# A minibinder interface on Blautia 8-oxo-dGTP diphosphatase

The target is 8-oxo-dGTP diphosphatase from Blautia, with the sequence: MTELWDLYDKFRQKTGRFHERGKPVPEGYLHIIIHVWIRDREGRYLMSQRHPKKSFPLMWECTGGAVIAGEDSLTGAMREVKEELGVTLDRDKGVLFKSECQESHKVFYDVWLFQYDQEGPLVLQPEEVVAARWMNENEIRKCAREGCLMPMLNYYEDVFSYEKTLV

The starting design is a 68-residue minibinder: MTPREIAKETIRARRAAGKPGASFEAYFDIYDELRARGDLSNKEANAIVKAIVELADSGEASDGEDLQ

Modelled complex:
Amino acid sequence: MTELWDLYDKFRQKTGRFHERGKPVPEGYLHIIIHVWIRDREGRYLMSQRHPKKSFPLMWECTGGAVIAGEDSLTGAMREVKEELGVTLDRDKGVLFKSECQESHKVFYDVWLFQYDQEGPLVLQPEEVVAARWMNENEIRKCAREGCLMPMLNYYEDVFSYEKTLV
Amino acid sequence: MTPREIAKETIRARRAAGKPGASFEAYFDIYDELRARGDLSNKEANAIVKAIVELADSGEASDGEDLQ
Repeated sequence: MTELWDLYDKFRQKTGRFHERGKPVPEGYLHIIIHVWIRDREGRYLMSQRHPKKSFPLMWECTGGAVIAGEDSLTGAMREVKEELGVTLDRDKGVLFKSECQESHKVFYDVWLFQYDQEGPLVLQPEEVVAARWMNENEIRKCAREGCLMPMLNYYEDVFSYEKTLV
Repeated sequence: MTPREIAKETIRARRAAGKPGASFEAYFDIYDELRARGDLSNKEANAIVKAIVELADSGEASDGEDLQ
């Protein structure tokens, strides 16, 4: 079954056009990509390690993916986390930390931050994630310095600085 | 060559080939292309993609602009 995306215009309005994953996004259209940062009450972040068969094998990242047809960004963020880590996030514990329209990249790039304290074992998606770990800020910085953090997460220090809205 | 020098060459080559040089989707393709060369480790390929992201964030690698 082919994954479909809703296509948006630059004003973030659904155009009614659907796009098949794996094909070039047509000029003038965008889709939504999400990253999901998950922080516990101890100030640690739930990081996942990419499967060795994926691009950027074994690199560490937050959960990410594309918003699929028929869902909004928040729903997509929660779905990706459930699929990859087996975690059901509480929608009332999430904030949209950052949203950027990157027309040259044909994406709306949404970064979510959720409060979540792990209650039981994670259930990792075996073809996507080989490990998951709660990392504090210094561990993530070390990962970045050692070349083990996904390079698209270059904004990670801004996440650490975002304190006021999580309850 | 430094990761930044390789990053600029990579963007230029992809642009000349009509490919996205610094888009979100391009980063995954670029990583795979770098590793397919056979002479770069995971860390080296990652450092080059990191340099590409940094160039894009600074505006030096945005589509339609030449690299200096």

The site includes one target loop carrying Ser55, Phe56 and Pro57, and another running from Gly147 to Met152. Nearby lie the target's helical residues His105, Glu146 and Asn154, and strands bearing Ile33, His35 and Tyr109. The binder approaches with its second and third helices and the loop preceding the second.

However reasonable they seem, all structures and binding effects described here are computed, not measured. Each mutant is made from the current lead, initially the starting design, and compared with it.

## Contacts around the target's Ser55, Phe56 and Asn154

Changing the binder's tyrosine 31 to leucine is strongly disfavored by the calculation. Tyr31, in the second helix, lies against the target's Phe56 and Pro57, whereas the mutant cannot be placed reliably on the target. A branched aliphatic group may be a poor substitute for a flat ring here.

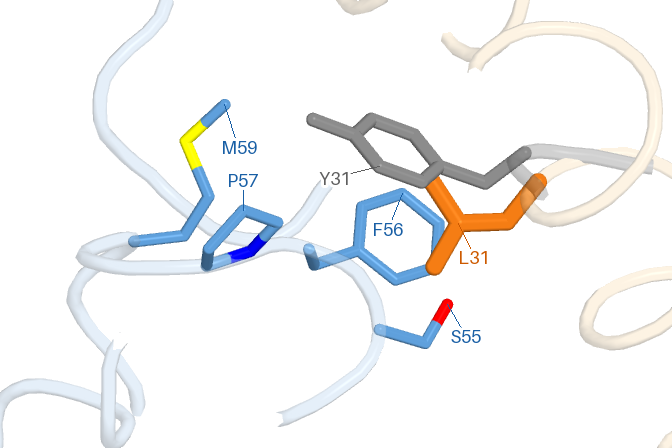
Tyrosine 31 to leucine, overlaid on the earlier design's pose near the target's Phe56 and Pro57, with the old side chain gray, the new one orange and target residues blue. Throughout, dashed lines are the polar contacts of just the one model drawn; the discussion ignores those that don't recur across predictions.

Valine 53 to asparagine, in the third helix, is predicted to weaken binding greatly. The side chain leaves the target's Asn154 and hydrogen-bonds to His105. Meanwhile the binder's Ala22, Glu25 and Asp57 lose their hydrogen bonds, so the new polar contact seems to come at the expense of the surrounding fit.

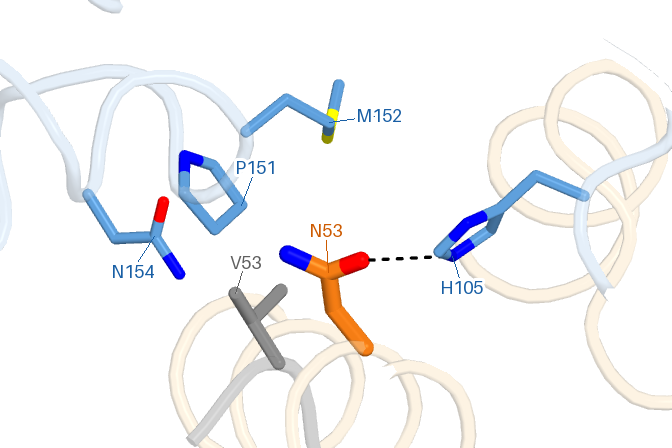
Valine 53 to asparagine, with the target's His105, Pro151, Met152 and Asn154.

With aspartate 32 to glutamine, predicted binding is sharply reduced. Asp32, in the second helix, hydrogen-bonds to the target's Ser55, but the mutant has no dependable binding geometry. The short carboxylate plausibly meets the serine better than a longer, neutral amide can. The starting design remains the current lead.

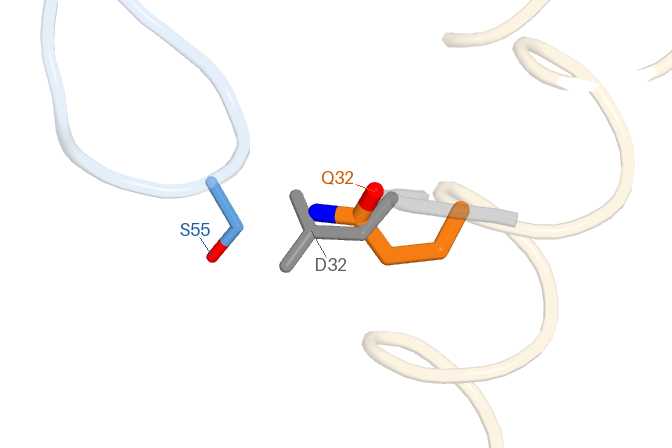
Aspartate 32 to glutamine, beside the target's Ser55.

## The surface around the target's His105 and Met152

Combining tyrosine 27 to tryptophan with aspartate 63 to asparagine reduces predicted binding. Trp27, in the second helix, keeps contact with the target's Met152, while loop residue 63 loses a marginal contact with Ser104. The binder's Asn42 gains a hydrogen bond, but Glu25 and Phe28 lose theirs. The larger ring may shift the helix, although the edits cannot be separated.

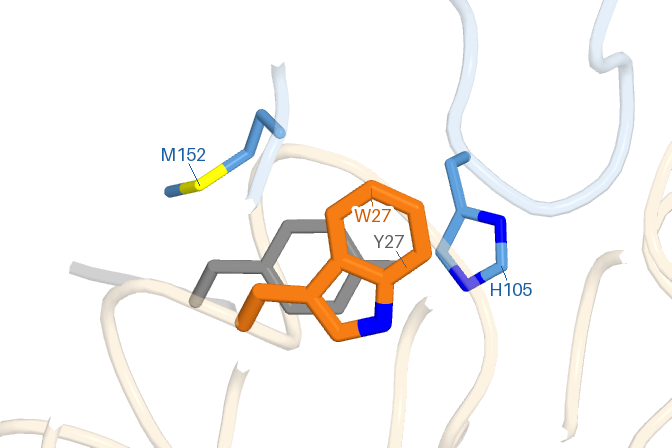
Tyrosine 27 to tryptophan, with the target's His105 and Met152.

Serine 23 to alanine, together with phenylalanine 24 to tryptophan, leaves predicted binding essentially unchanged. Loop residue 23 still rests on the target's His105. Trp24, in the second helix, retains the target's Ile33 and Met152 and also reaches His35, His105, Val107 and Tyr109. There appears to be room for a larger ring, but the wider contact brings no net gain, and neither edit is kept.

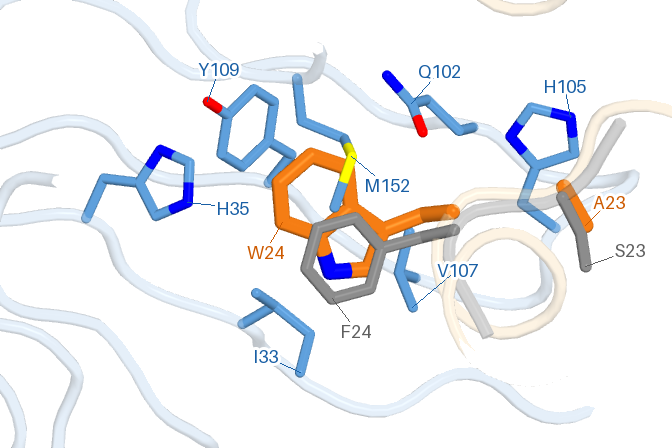
Phenylalanine 24 to tryptophan and serine 23 to alanine, with target residues including Ile33, His35, His105 and Met152.

## The binder's loop and adjoining helices

The calculation favors alanine 22 to threonine paired with tyrosine 31 to phenylalanine. Loop residue 22 keeps its backbone hydrogen bond to the target's His105, and Phe31 still covers Phe56 and Pro57. The binder's Asp32 now nestles against Ser55, and its Asn46 gains a hydrogen bond to the target's Leu149 backbone. A ring without a hydroxyl may suit this nonpolar patch, though either edit could be responsible. This mutant becomes the current lead.

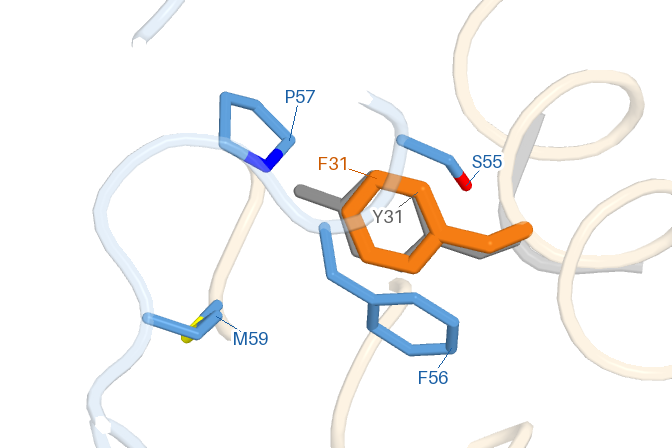
Tyrosine 31 to phenylalanine, with the target's Ser55, Phe56, Pro57 and Met59.

Predicted binding falls with tyrosine 27 to leucine plus valine 53 to threonine. Leu27 still meets the target's Met152, while residue 53 moves from Met152 to Pro151. The binder's Phe28 and Asp32 no longer press against the target's Ser55. Either the missing ring or the added polarity could loosen the fit.

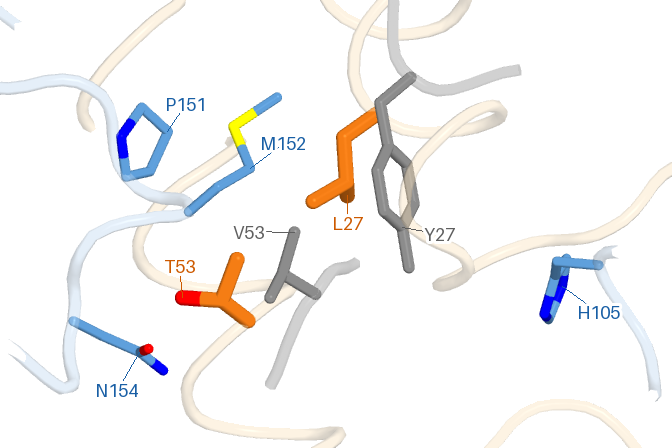
Tyrosine 27 to leucine and valine 53 to threonine, near the target's His105, Pro151 and Met152.

Glycine 21 to alanine is predicted to strengthen binding. Neither residue makes lasting contact with the target from this loop position. Elsewhere, the binder's Val53 gains contact with Pro151 and its Phe28 loses some with Ser55. The contacts offer no clear explanation, though alanine may restrict the loop's flexibility. The edit joins the current lead.

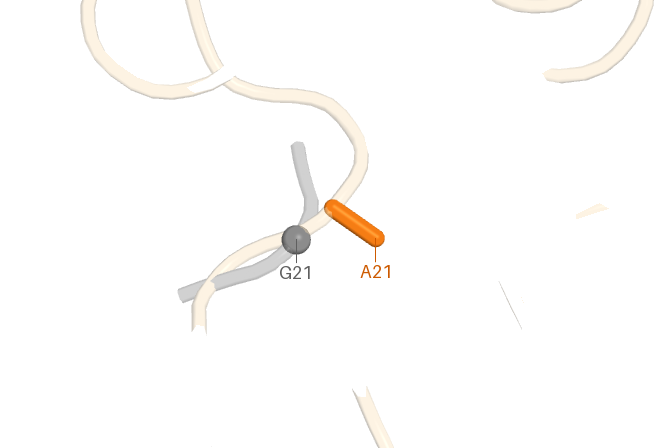
Glycine 21 to alanine, with no target residue close enough to be drawn.

## Packing against the target's Phe56 and Pro151

Phenylalanine 28 to methionine with aspartate 32 to threonine is heavily disfavored by the calculation. Phe28, in the second helix, spans the target's Phe56, Met150 and Met152 and hydrogen-bonds through its backbone to Ser55. Met28 retains only Phe56, and Thr32 merely grazes Ser55 where aspartate formed a hydrogen bond. Both a bridge between the target's loops and a polar anchor disappear, so either loss may matter.

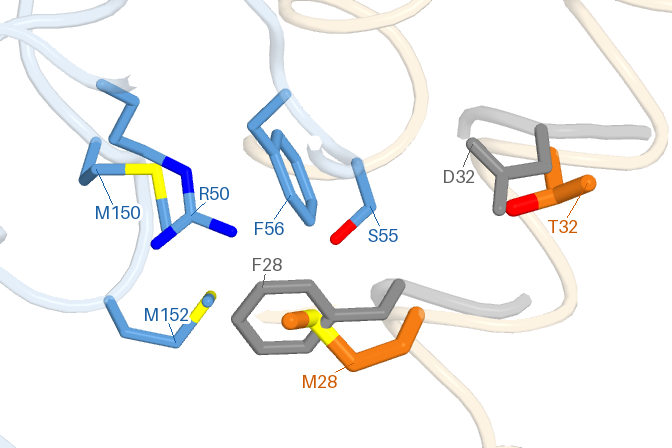
Phenylalanine 28 to methionine and aspartate 32 to threonine, with the target's Ser55, Phe56, Met150 and Met152.

Phenylalanine 31 to glutamine is predicted to weaken binding substantially. Gln31 touches the target's Phe56 and hydrogen-bonds to its backbone, but gives up Pro57. The binder's Asn42 also leaves Pro57, and its Asn46 loses Leu149 and Pro151. New hydrogen bonds, including one from the binder's Tyr27 to His105, apparently cannot replace the ring's coverage.

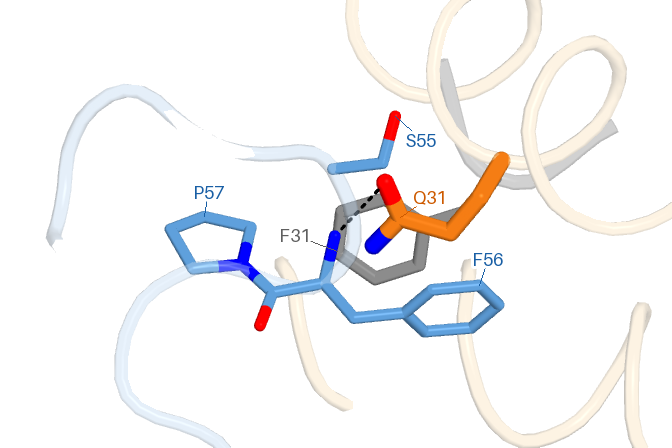
Phenylalanine 31 to glutamine, with the target's Ser55, Phe56 and Pro57.

For phenylalanine 31 to asparagine with lysine 50 to arginine, predicted binding is much reduced. Arg50, in the third helix, stays against the target's Pro151. Asn31, like glutamine, bonds to the Phe56 backbone and loses Pro57, which the binder's Arg35 now touches. The binder's Asn46 loses its hydrogen bonds to Gly147 and Leu149. The resemblance to the glutamine mutant points to position 31, without clearing the arginine.

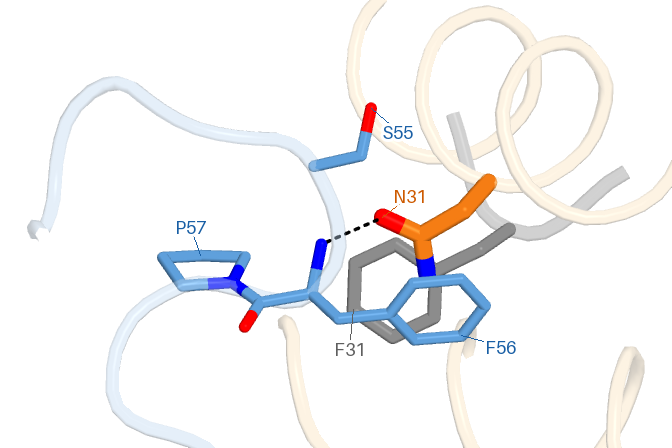
Phenylalanine 31 to asparagine, with the target's Ser55, Phe56 and Pro57.

The calculation strongly disfavors valine 53 to alanine. In the current lead, Val53 rests against the target's Pro151 and Asn154, while alanine holds no persistent contact. A methyl group is probably too short to fill this space.

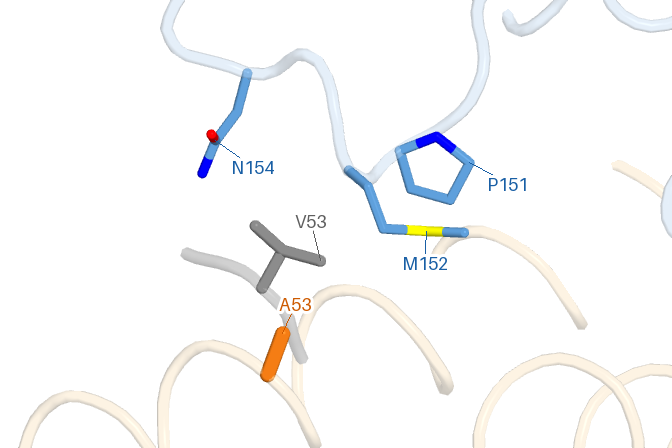
Valine 53 to alanine, with the target's Pro151, Met152 and Asn154.

Returning phenylalanine 31 to tyrosine while changing asparagine 42 to lysine is predicted to weaken binding. The ring still covers the target's Phe56 and Pro57. In the third helix, Lys42 only brushes the target's Pro57, Leu58 and Met59, where asparagine sat against Pro57, and the binder's Val53 loses Pro151. This fits a preference for phenylalanine at 31, but the lysine could equally be responsible.

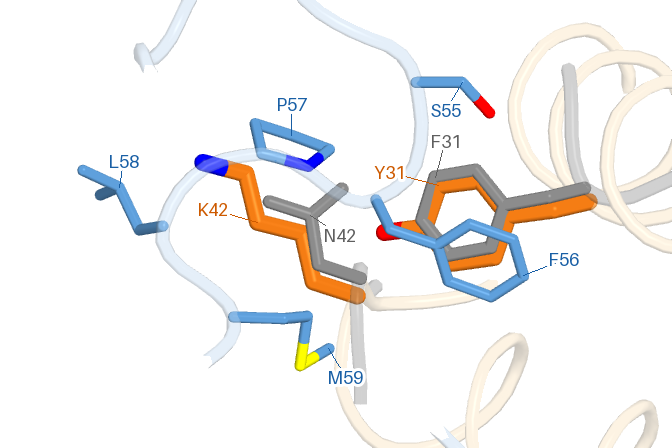
Phenylalanine 31 to tyrosine and asparagine 42 to lysine, beside the target's Phe56, Pro57, Leu58 and Met59.

Predicted binding drops steeply with phenylalanine 31 to methionine and lysine 43 to leucine. Met31 keeps the target's Phe56 but loses Pro57. Leu43, in the third helix, touches the target's Gly147 but cannot reproduce the lysine's hydrogen bond to the Glu146 backbone. Both changes may contribute, and the current lead is still the mutant that introduced Ala21.

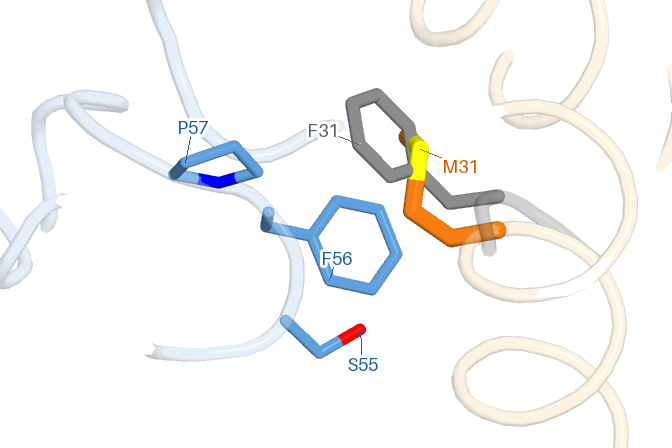
Phenylalanine 31 to methionine, with the target's Ser55, Phe56 and Pro57.

## The target's strands and neighboring Met152

Phenylalanine 24 to tyrosine with valine 53 to isoleucine improves predicted binding. Tyr24 preserves contact with the target's Ile33, Tyr109 and Met152, and now hydrogen-bonds to His35. Ile53 keeps the target's Pro151 and exchanges Asn154 for Met152. The binder's Tyr27 also gains a hydrogen bond to His105. A well-placed hydroxyl and fuller nonpolar packing are both plausible causes, and both edits enter the current lead.

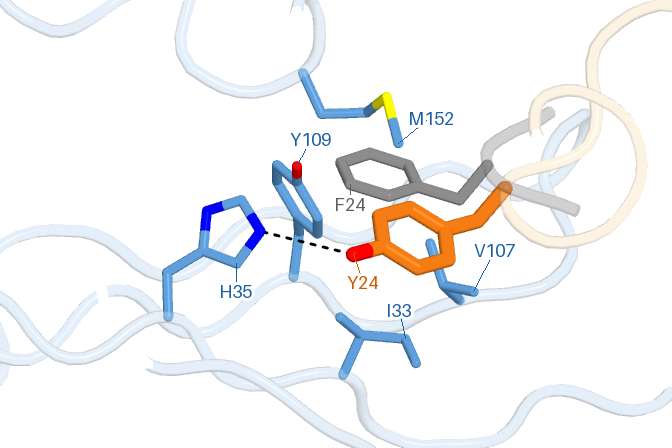
Phenylalanine 24 to tyrosine, with the target's Ile33, His35, Val107, Tyr109 and Met152.

Tyrosine 27 to phenylalanine is favored by the calculation. The ring keeps the target's Met152 and lies against His105 instead of hydrogen-bonding to it. The binder's Glu25 gains contact with Trp5, and its Asn42 with Pro57. Removing the hydroxyl may let the ring settle more closely, and the edit is retained.

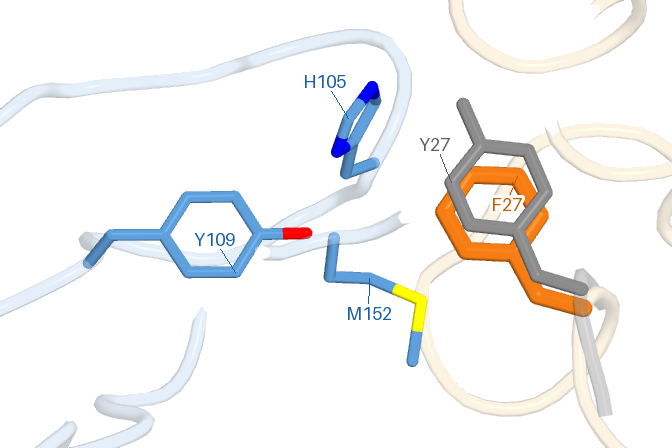
Tyrosine 27 to phenylalanine, with the target's His105, Tyr109 and Met152.

## The resulting interface

This last mutant is the best design overall, with a confidently modelled interface and predicted binding far better than at the start. It carries Ala21, Thr22, Tyr24, Phe27, Phe31 and Ile53.

Its sequence is: MTPREIAKETIRARRAAGKPATSYEAFFDIFDELRARGDLSNKEANAIVKAIIELADSGEASDGEDLQ

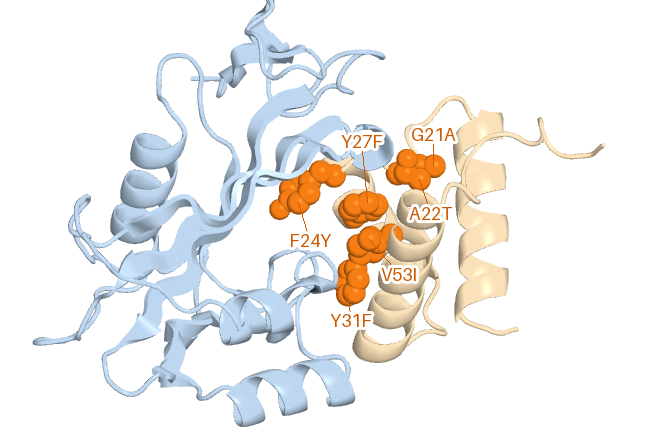
The whole final complex, with the target pale blue, the binder pale orange and side chains that differ from the start as orange spheres.

The predictions favor an aromatic face on the binder's second helix. Position 24 takes a ring against the target's Ile33, Tyr109 and Met152, with tyrosine in the best design, although its bond to His35 does not persist in the final model. Phenylalanine suits position 27 beside the target's His105 and Met152, position 28 across Phe56, Met150 and Met152, and position 31 over Phe56 and Pro57. Position 53 favors a substantial nonpolar side chain, such as isoleucine, near the target's Pro151.

Around this core, the favored design keeps the binder's Asp32 bonded to Ser55, and its Asn42, Lys43 and Asn46 bonded to the target's backbone. Alanine is preferred to glycine at binder position 21. The calculations argue against nonaromatic residues at 31, alanine or polar residues at 53, and replacing Asp32. They also caution against trading a well-fitted nonpolar contact for a hydrogen bond.